Researcher: How does a small helical protein grip a greasy helix with charged and polar groups along its edge? That is the problem at this site on an osmotic signal transduction-like protein from Thermus.

Target sequence: MEERMWIAEEKVSGARLEEICRMAGYTTSVDQDGDLVVHGDALKTLVVVNREKSVIHFACVFSFEPWVPEQDRLLFVNRVNDTTHVLRFSMKVQLPDILVVDYDLPFQGGVLESQIRFVLRLFHQGLPLLIALHGGAGLLR

Starting binder: MSEEDVARKRQLLYRFADLAFDIVVGNDEDSKYPAATIELLKRLVESDMSVEEFERLVDAAMKEIRERAERQ

Here is the predicted structure of the unmutated complex.
Amino acid sequence: MEERMWIAEEKVSGARLEEICRMAGYTTSVDQDGDLVVHGDALKTLVVVNREKSVIHFACVFSFEPWVPEQDRLLFVNRVNDTTHVLRFSMKVQLPDILVVDYDLPFQGGVLESQIRFVLRLFHQGLPLLIALHGGAGLLR
Amino acid sequence: MSEEDVARKRQLLYRFADLAFDIVVGNDEDSKYPAATIELLKRLVESDMSVEEFERLVDAAMKEIRERAERQ
Repeated sequence: MEERMWIAEEKVSGARLEEICRMAGYTTSVDQDGDLVVHGDALKTLVVVNREKSVIHFACVFSFEPWVPEQDRLLFVNRVNDTTHVLRFSMKVQLPDILVVDYDLPFQGGVLESQIRFVLRLFHQGLPLLIALHGGAGLLR
Repeated sequence: MSEEDVARKRQLLYRFADLAFDIVVGNDEDSKYPAATIELLKRLVESDMSVEEFERLVDAAMKEIRERAERQ
């Protein structure tokens, strides 16, 4: 049984999040912008502390295949958002080939490590199921 | 095959997917097997398979993922 740890608001940091991810079994790296990248078996998740808004921003980016009509992309996004919890799917209007999946975990007043691990599981284990269910062959690169 | 049959098969598929999601996220299980099962069942939704046979497959798949989760 793993010790559960509460993280005081002021102690939420990229270094602490990297430690939590590594202890949970993920490989981590830091990208060119200095942001934490968490690698799973099927995808990678960007993890960013936004101190101004007191949220930990988790994001995963995909590309639609170029032959997928815009209408099918939008229907997929609506269908998955209609049926999922926590994770938010969106397309940028100016970049219609890009699918963003994100979630902002509030840490005002502190946060539990178990909450962070739960969000990581939503991305690394849950998201592949949502894509399998609502997507299809040839939807995403 | 009727539109009602396709709709019923799709409901059964979503029932499996809901259980699979809860198990992989809640138990930190590998999603590869359930994802592959979803893809297979999706192909069978519009197939000639009867609703009754499809339901038996879904029930067996649900039993399998529960048993895999219990072996943790």

Modeller: Every structure and outcome here is computed rather than measured. The binder's first two helices cover the target's Phe118, Leu122, Leu129, Leu130 and Leu133, with the target's Arg121 and Gln125 alongside. Each trial is compared with the reference, the best design so far.

Researcher: Is the binder variant Leu13Trp/Val24Gln/Val25Met/Lys32Tyr predicted to bind more strongly?

Modeller: No, far more weakly, with no reliable placement on the target. In the reference, Leu13 meets the target's Leu133, Val24 its Gln125 and Leu129, and Val25 its Phe118 and Leu122, while Lys32 is peripheral. Added bulk or polarity could spoil that fit, but no single substitution can be blamed.

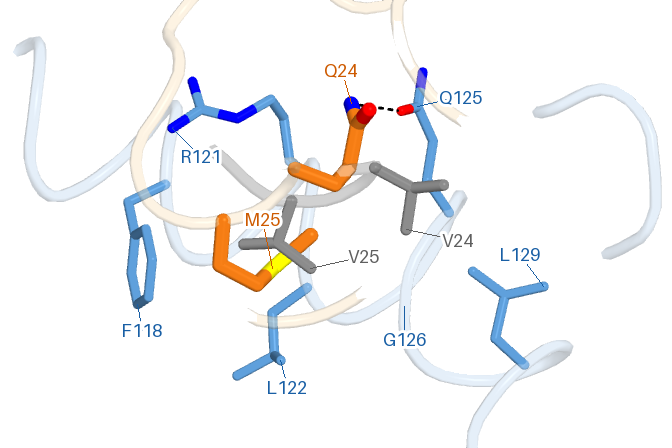
Val25Met and Val24Gln near the target's Phe118, Leu122, Gln125 and Leu129, with old side chains gray, new ones orange and target residues blue. The close-ups each come from a single predicted structure, whose polar contacts are dashed; a bond that most other predictions lack is treated as absent in the text.

Researcher: Is Phe21Val/Lys42Met a predicted upgrade?

Modeller: No, a steep downgrade, without a dependable pose. Phe21 spans the target's Leu122, Gly126 and Leu130, and valine probably leaves a gap. Methionine also cannot replace Lys42's hydrogen bonds to the backbone of the target's Ala132 and Gly135. Either could contribute.

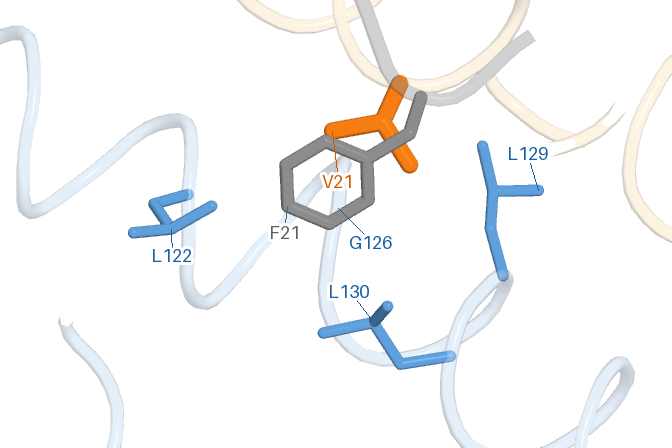
Phe21Val beside the target's Leu122, Gly126, Leu129 and Leu130.

Researcher: In the model, does Ala20Glu tighten or loosen the complex?

Modeller: It loosens it greatly, leaving no convincing arrangement. Ala20 only grazes the target's Leu129, yet this substitution alone suffices. A larger, charged side chain probably sits badly at the edge of a hydrophobic patch.

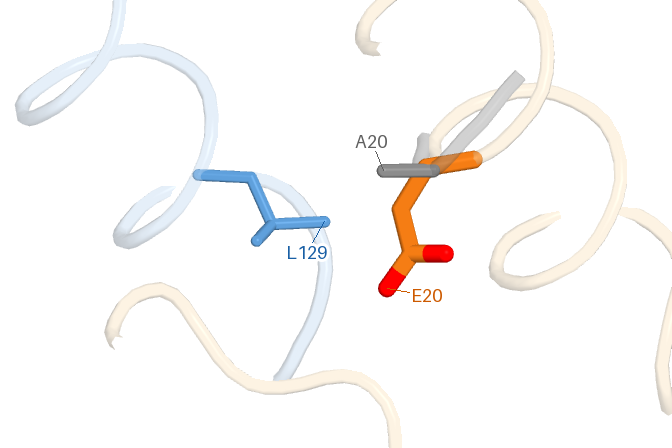
Ala20Glu beside the target's Leu129.

Researcher: Is Leu13Val/Val25Gln likely to harm binding?

Modeller: Yes, likely severely; the binder finds no clear pose. Valine may fall short of the target's Leu133, which Leu13 reaches, while glutamine brings a polar amide to where Val25 meets the target's Phe118 and Leu122.

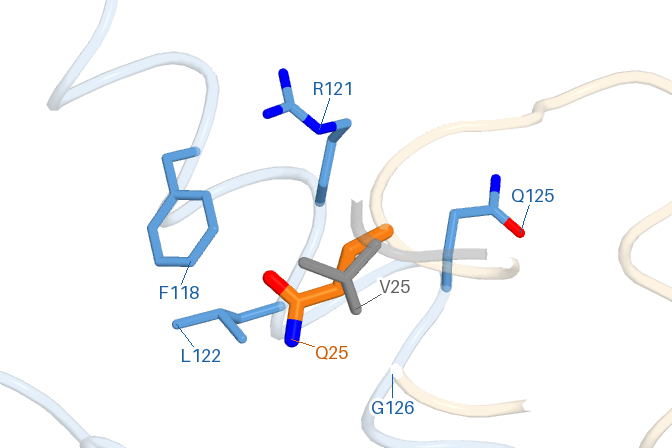
Val25Gln overlaid on the reference pose, near the target's Phe118, Arg121 and Leu122.

Researcher: Tyr14Phe/Ala17Met/Val25Glu/Ile38Met: keep or toss?

Modeller: Toss; predicted binding is far worse and the pose uncertain. Tyr14, Ala17 and Ile38 all contact the target's Leu133, so that cluster changes on several sides. Glu25 would also put a charge against hydrophobic surface, despite the target's nearby Arg121. Their effects cannot be separated.

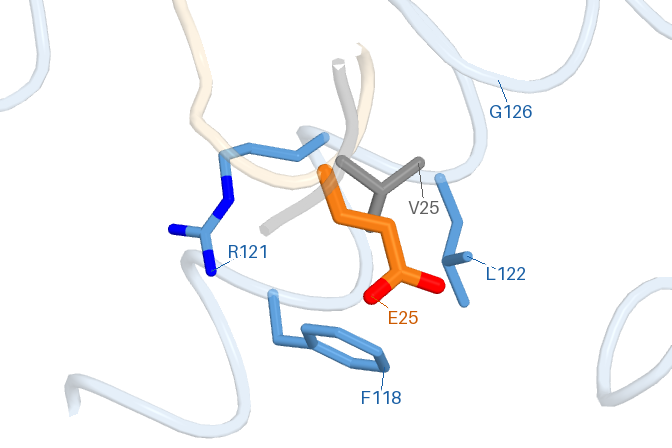
Val25Glu overlaid on the reference pose, near the target's Phe118, Arg121 and Leu122.

Researcher: Is Ala35Met/Lys42Arg expected to be a stronger binder?

Modeller: No, a weaker one. Met35 rests on the target's Pro128 and Leu129, where alanine made little contact. But Arg42 touches just the target's Gly135, giving up lysine's hydrogen bonds and Leu133 contact, and the binder's Ser31 loses its packing and backbone hydrogen bond with the target's Gln125. Methionine may be nudging the second helix out of place.

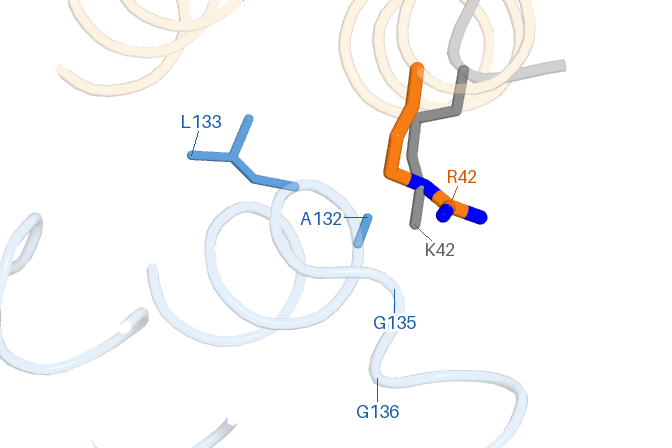
Lys42Arg near the target's Ala132, Leu133 and Gly135.

Researcher: Is Ser31Pro a predicted upgrade?

Modeller: Yes, and it becomes the reference. Serine hydrogen-bonded to the target's Gln125. Proline gives up that bonding, still packs against Gln125 and Leu129, and adds the target's Pro128. Its nonpolar ring probably suits this surface, and its rigidity may steady the start of the second helix.

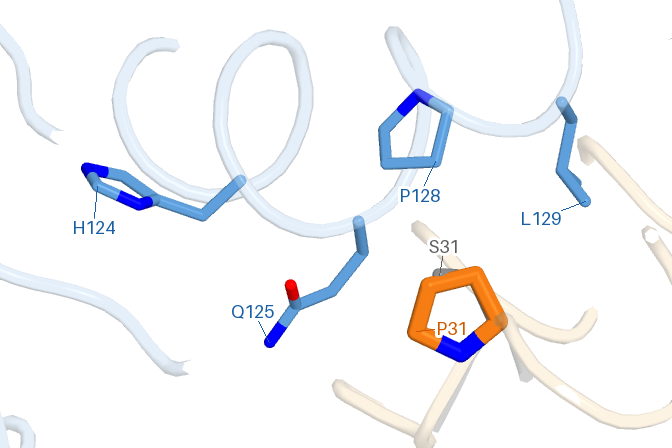
Ser31Pro near the target's Gln125, Pro128 and Leu129.

Researcher: Does Leu13Phe/Tyr14Arg/Glu29Ala/Glu39Gln tighten or loosen the modelled complex?

Modeller: It loosens it. Phe13 and Gln39 keep the contacts with the target's Leu133 and Ala132, and position 29 stays marginal. However, Arg14 leaves Leu133 and only brushes the target's Thr83, while the binder's Lys42 trades packing on Leu133 for a hydrogen bond to its backbone. Poorer cover of that leucine is a plausible cause.

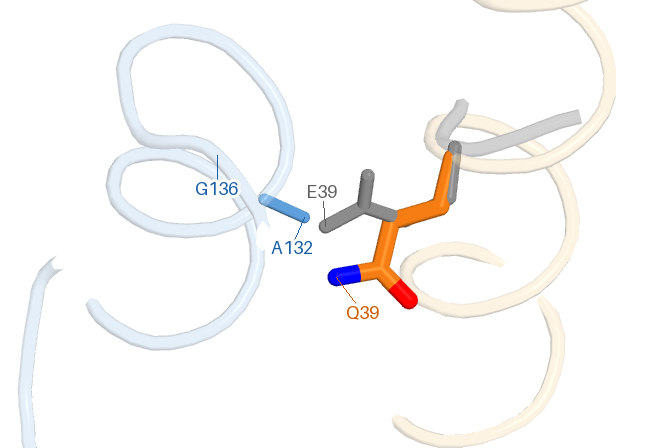
Glu39Gln near the target's Ala132 and Gly136.

Researcher: Is Asp28Ser/Lys42Arg likely to be harmful?

Modeller: No, likely beneficial, so both enter the reference. Ser28 largely gives up aspartate's contact with the target's Arg121 and hydrogen bond to Gln125, while the binder's Val25 gains packing on Gln125. Arg42 again touches just the target's Gly135. These contacts don't readily explain the gain, but they show that arginine here can belong to an improved design, despite the earlier setback.

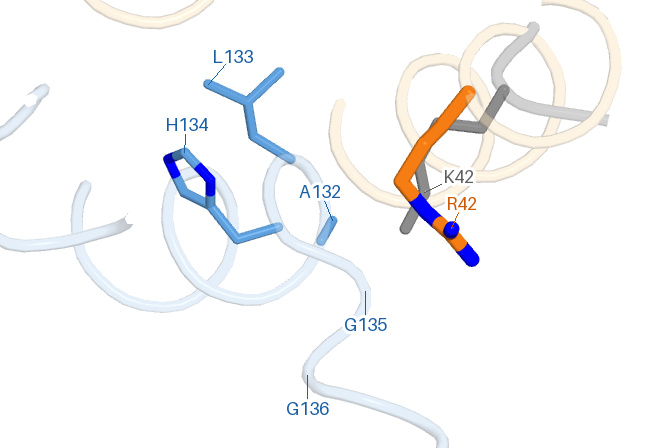
Lys42Arg near the target's Ala132, Leu133, His134 and Gly135.

Researcher: Gly26Asn/Glu29Leu/Tyr33Glu/Leu44Gly: keep or toss?

Modeller: Keep; predicted binding improves, and all four carry forward. Asn26 newly skims the target's Phe118 and Arg121, Leu29 grazes its Gln125 as glutamate did, and positions 33 and 44 have no lasting target contact. The interface offers little explanation, so the effect may lie in the binder's own shape.

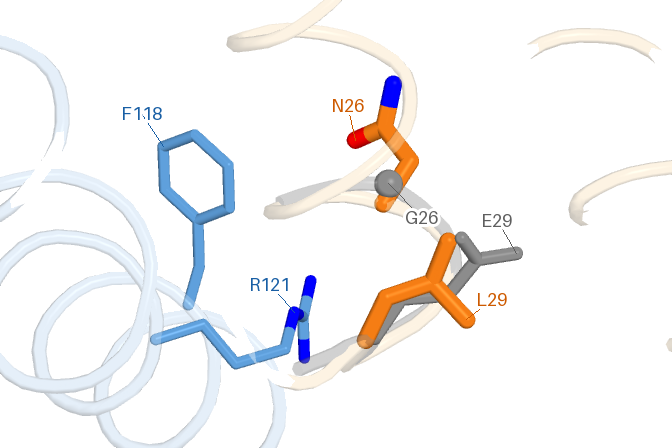
Gly26Asn and Glu29Leu, with the target's Phe118 and Arg121.

Researcher: Is Phe21Tyr/Val25Tyr predicted to bind more strongly?

Modeller: No, much more weakly. Tyr21 keeps the target's Gly126 and Leu129 but loses Leu122 and Leu130. Tyr25 loses the target's Gln125 and the backbone hydrogen bond to Arg121. New contacts around the target's Asp41 do not compensate. The extra hydroxyl at 21 and bulk at 25 may prevent close seating.

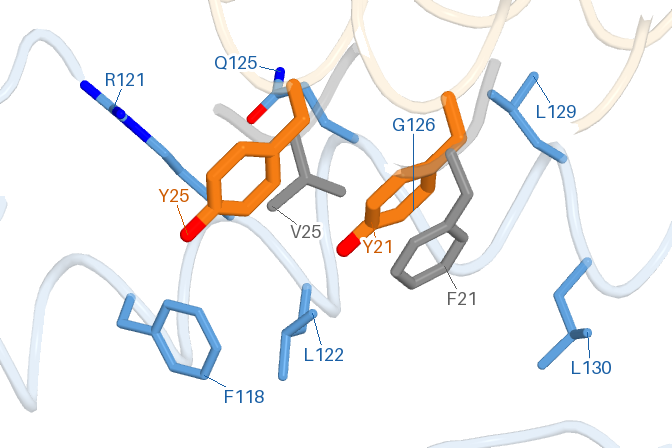
Val25Tyr and Phe21Tyr near the target's Phe118, Arg121, Leu122, Gly126 and Leu130.

Researcher: Is Pro31Glu/Glu39Lys a predicted upgrade?

Modeller: No, a major downgrade. Glu31 touches the same target residues as proline, Lys39 settles on the target's Ala132, and the binder's Lys32 even gains a salt bridge to the target's Asp41. Yet the binder's Val25 stops packing against the target's Arg121 and Gln125. Replacing a rigid ring with a flexible, charged chain may be costly, though Lys39 could share responsibility.

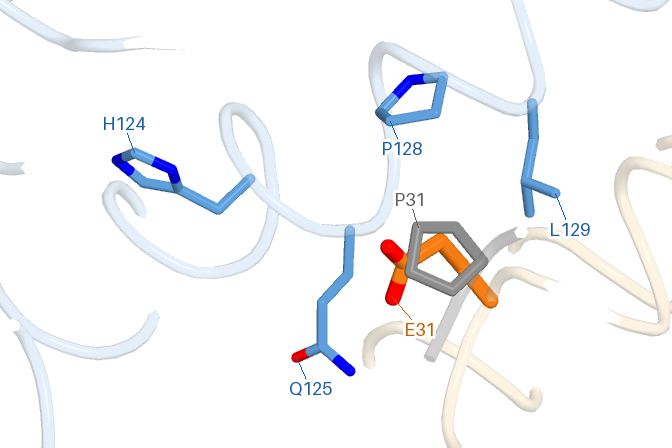
Pro31Glu near the target's Gln125, Pro128 and Leu129.

Researcher: In the model, does Ala20Leu/Phe21Tyr/Val25Thr/Ala35Asn tighten or loosen the complex?

Modeller: It loosens it sharply, and the binder shifts. Tyr21 moves to the target's His85 and Leu122, Thr25 retains only part of valine's packing, and Leu20 and Asn35 merely brush the target's Leu129. The binder's Tyr14 and Ala17 come off the target's Leu133. Added polarity at 21 and 25 may be displacing the helix.

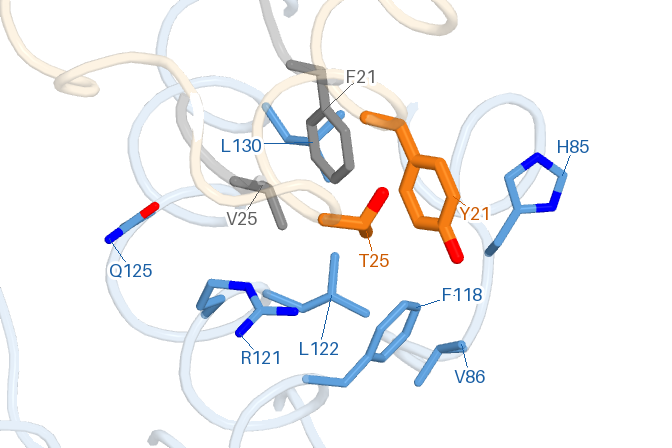
Val25Thr and Phe21Tyr near the target's His85, Phe118, Arg121 and Leu122.

Researcher: Is Leu29Phe likely to harm binding?

Modeller: No, likely neutral, so Leu29 stays. Either side chain only grazes the target's Gln125 from the binder's loop, so the ring probably has little to pack against.

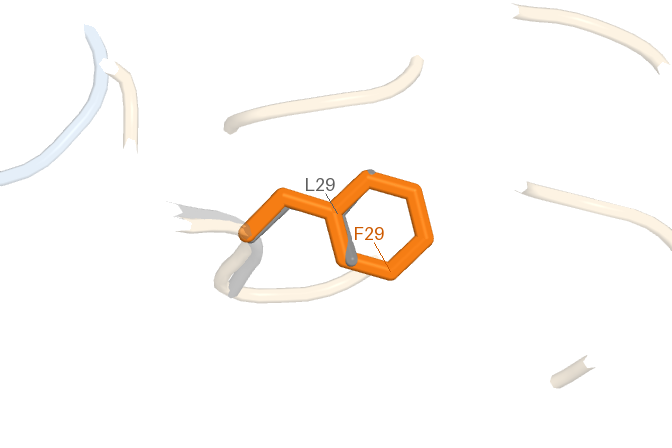
Leu29Phe, with no target residue close enough to be drawn.

Researcher: Ser28Asp/Phe54Ile/Ala61Gly/Ile65Val: keep or toss?

Modeller: Either; predicted binding is about the same, and the reference stands. Asp28 regains contact with the target's Arg121 and the hydrogen bond to Gln125. The other substitutions lie in the third helix, without steady target contact. The restored bond seems to add little, unless they mask its benefit.

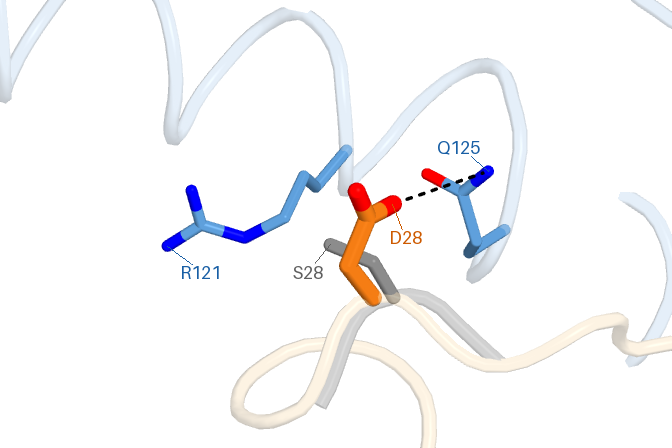
Ser28Asp beside the target's Arg121 and Gln125.

Researcher: Is Ile38Trp expected to be a stronger binder?

Modeller: No, far weaker, with no trustworthy pose. Ile38 fits among the target's Leu129, Ala132 and Leu133. Tryptophan is hydrophobic too, but probably too large for that space.

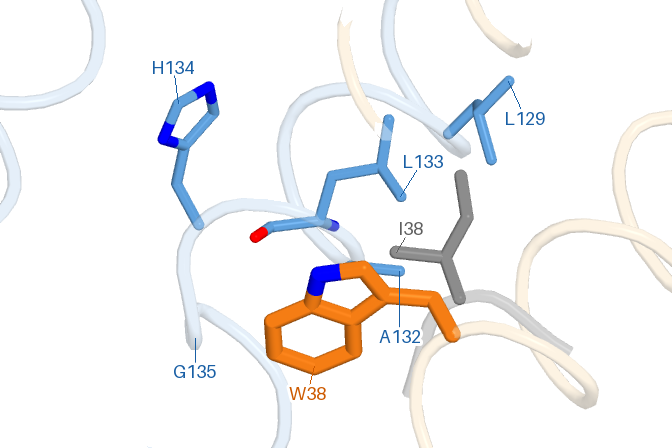
Ile38Trp near the target's Leu129, Ala132 and Leu133.

Researcher: Which design comes out best overall?

Modeller: The one carrying Gly26Asn/Asp28Ser/Glu29Leu/Ser31Pro/Tyr33Glu/Lys42Arg/Leu44Gly. Its modelled interface is confident, and it is predicted to bind far better than the starting design.

Its sequence: MSEEDVARKRQLLYRFADLAFDIVVNNSLDPKEPAATIELLRRGVESDMSVEEFERLVDAAMKEIRERAERQ

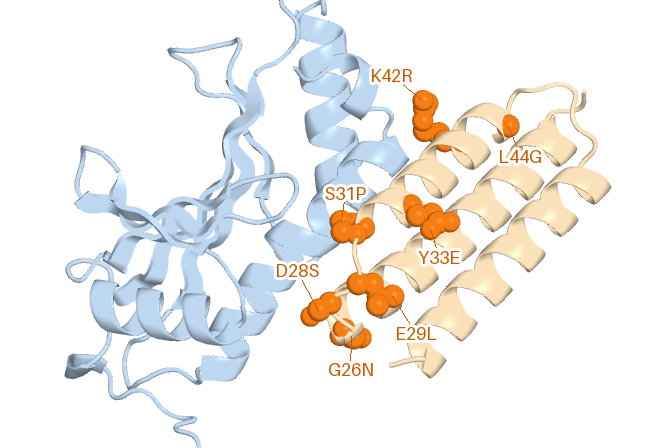
The whole final complex, with the target pale blue, the binder pale orange and side chains that differ from the start as orange spheres.

Researcher: So what does this target want from a binder?

Modeller: The predictions favor a closely fitted hydrophobic face. That means phenylalanine at binder position 21 over the target's Leu122, Gly126, Leu129 and Leu130, with compact valines at 24 and 25 along the target's stretch from Phe118 to Leu129. The binder's Leu13, Tyr14, Ala17 and Ile38 surround the target's Leu133, and proline at 31 meets its Gln125, Pro128 and Leu129. Position 29 appears tolerant, and the hydrogen bonds from side chains 28 and 42 seem dispensable.

The predictions argue against glutamate at 20 and tryptophan at 38, each harmful alone. Every variant altering 21 or 25 also fares far worse, though always with other substitutions present. Extra contacts at the rim appear to be a poor trade for disturbing that central packing.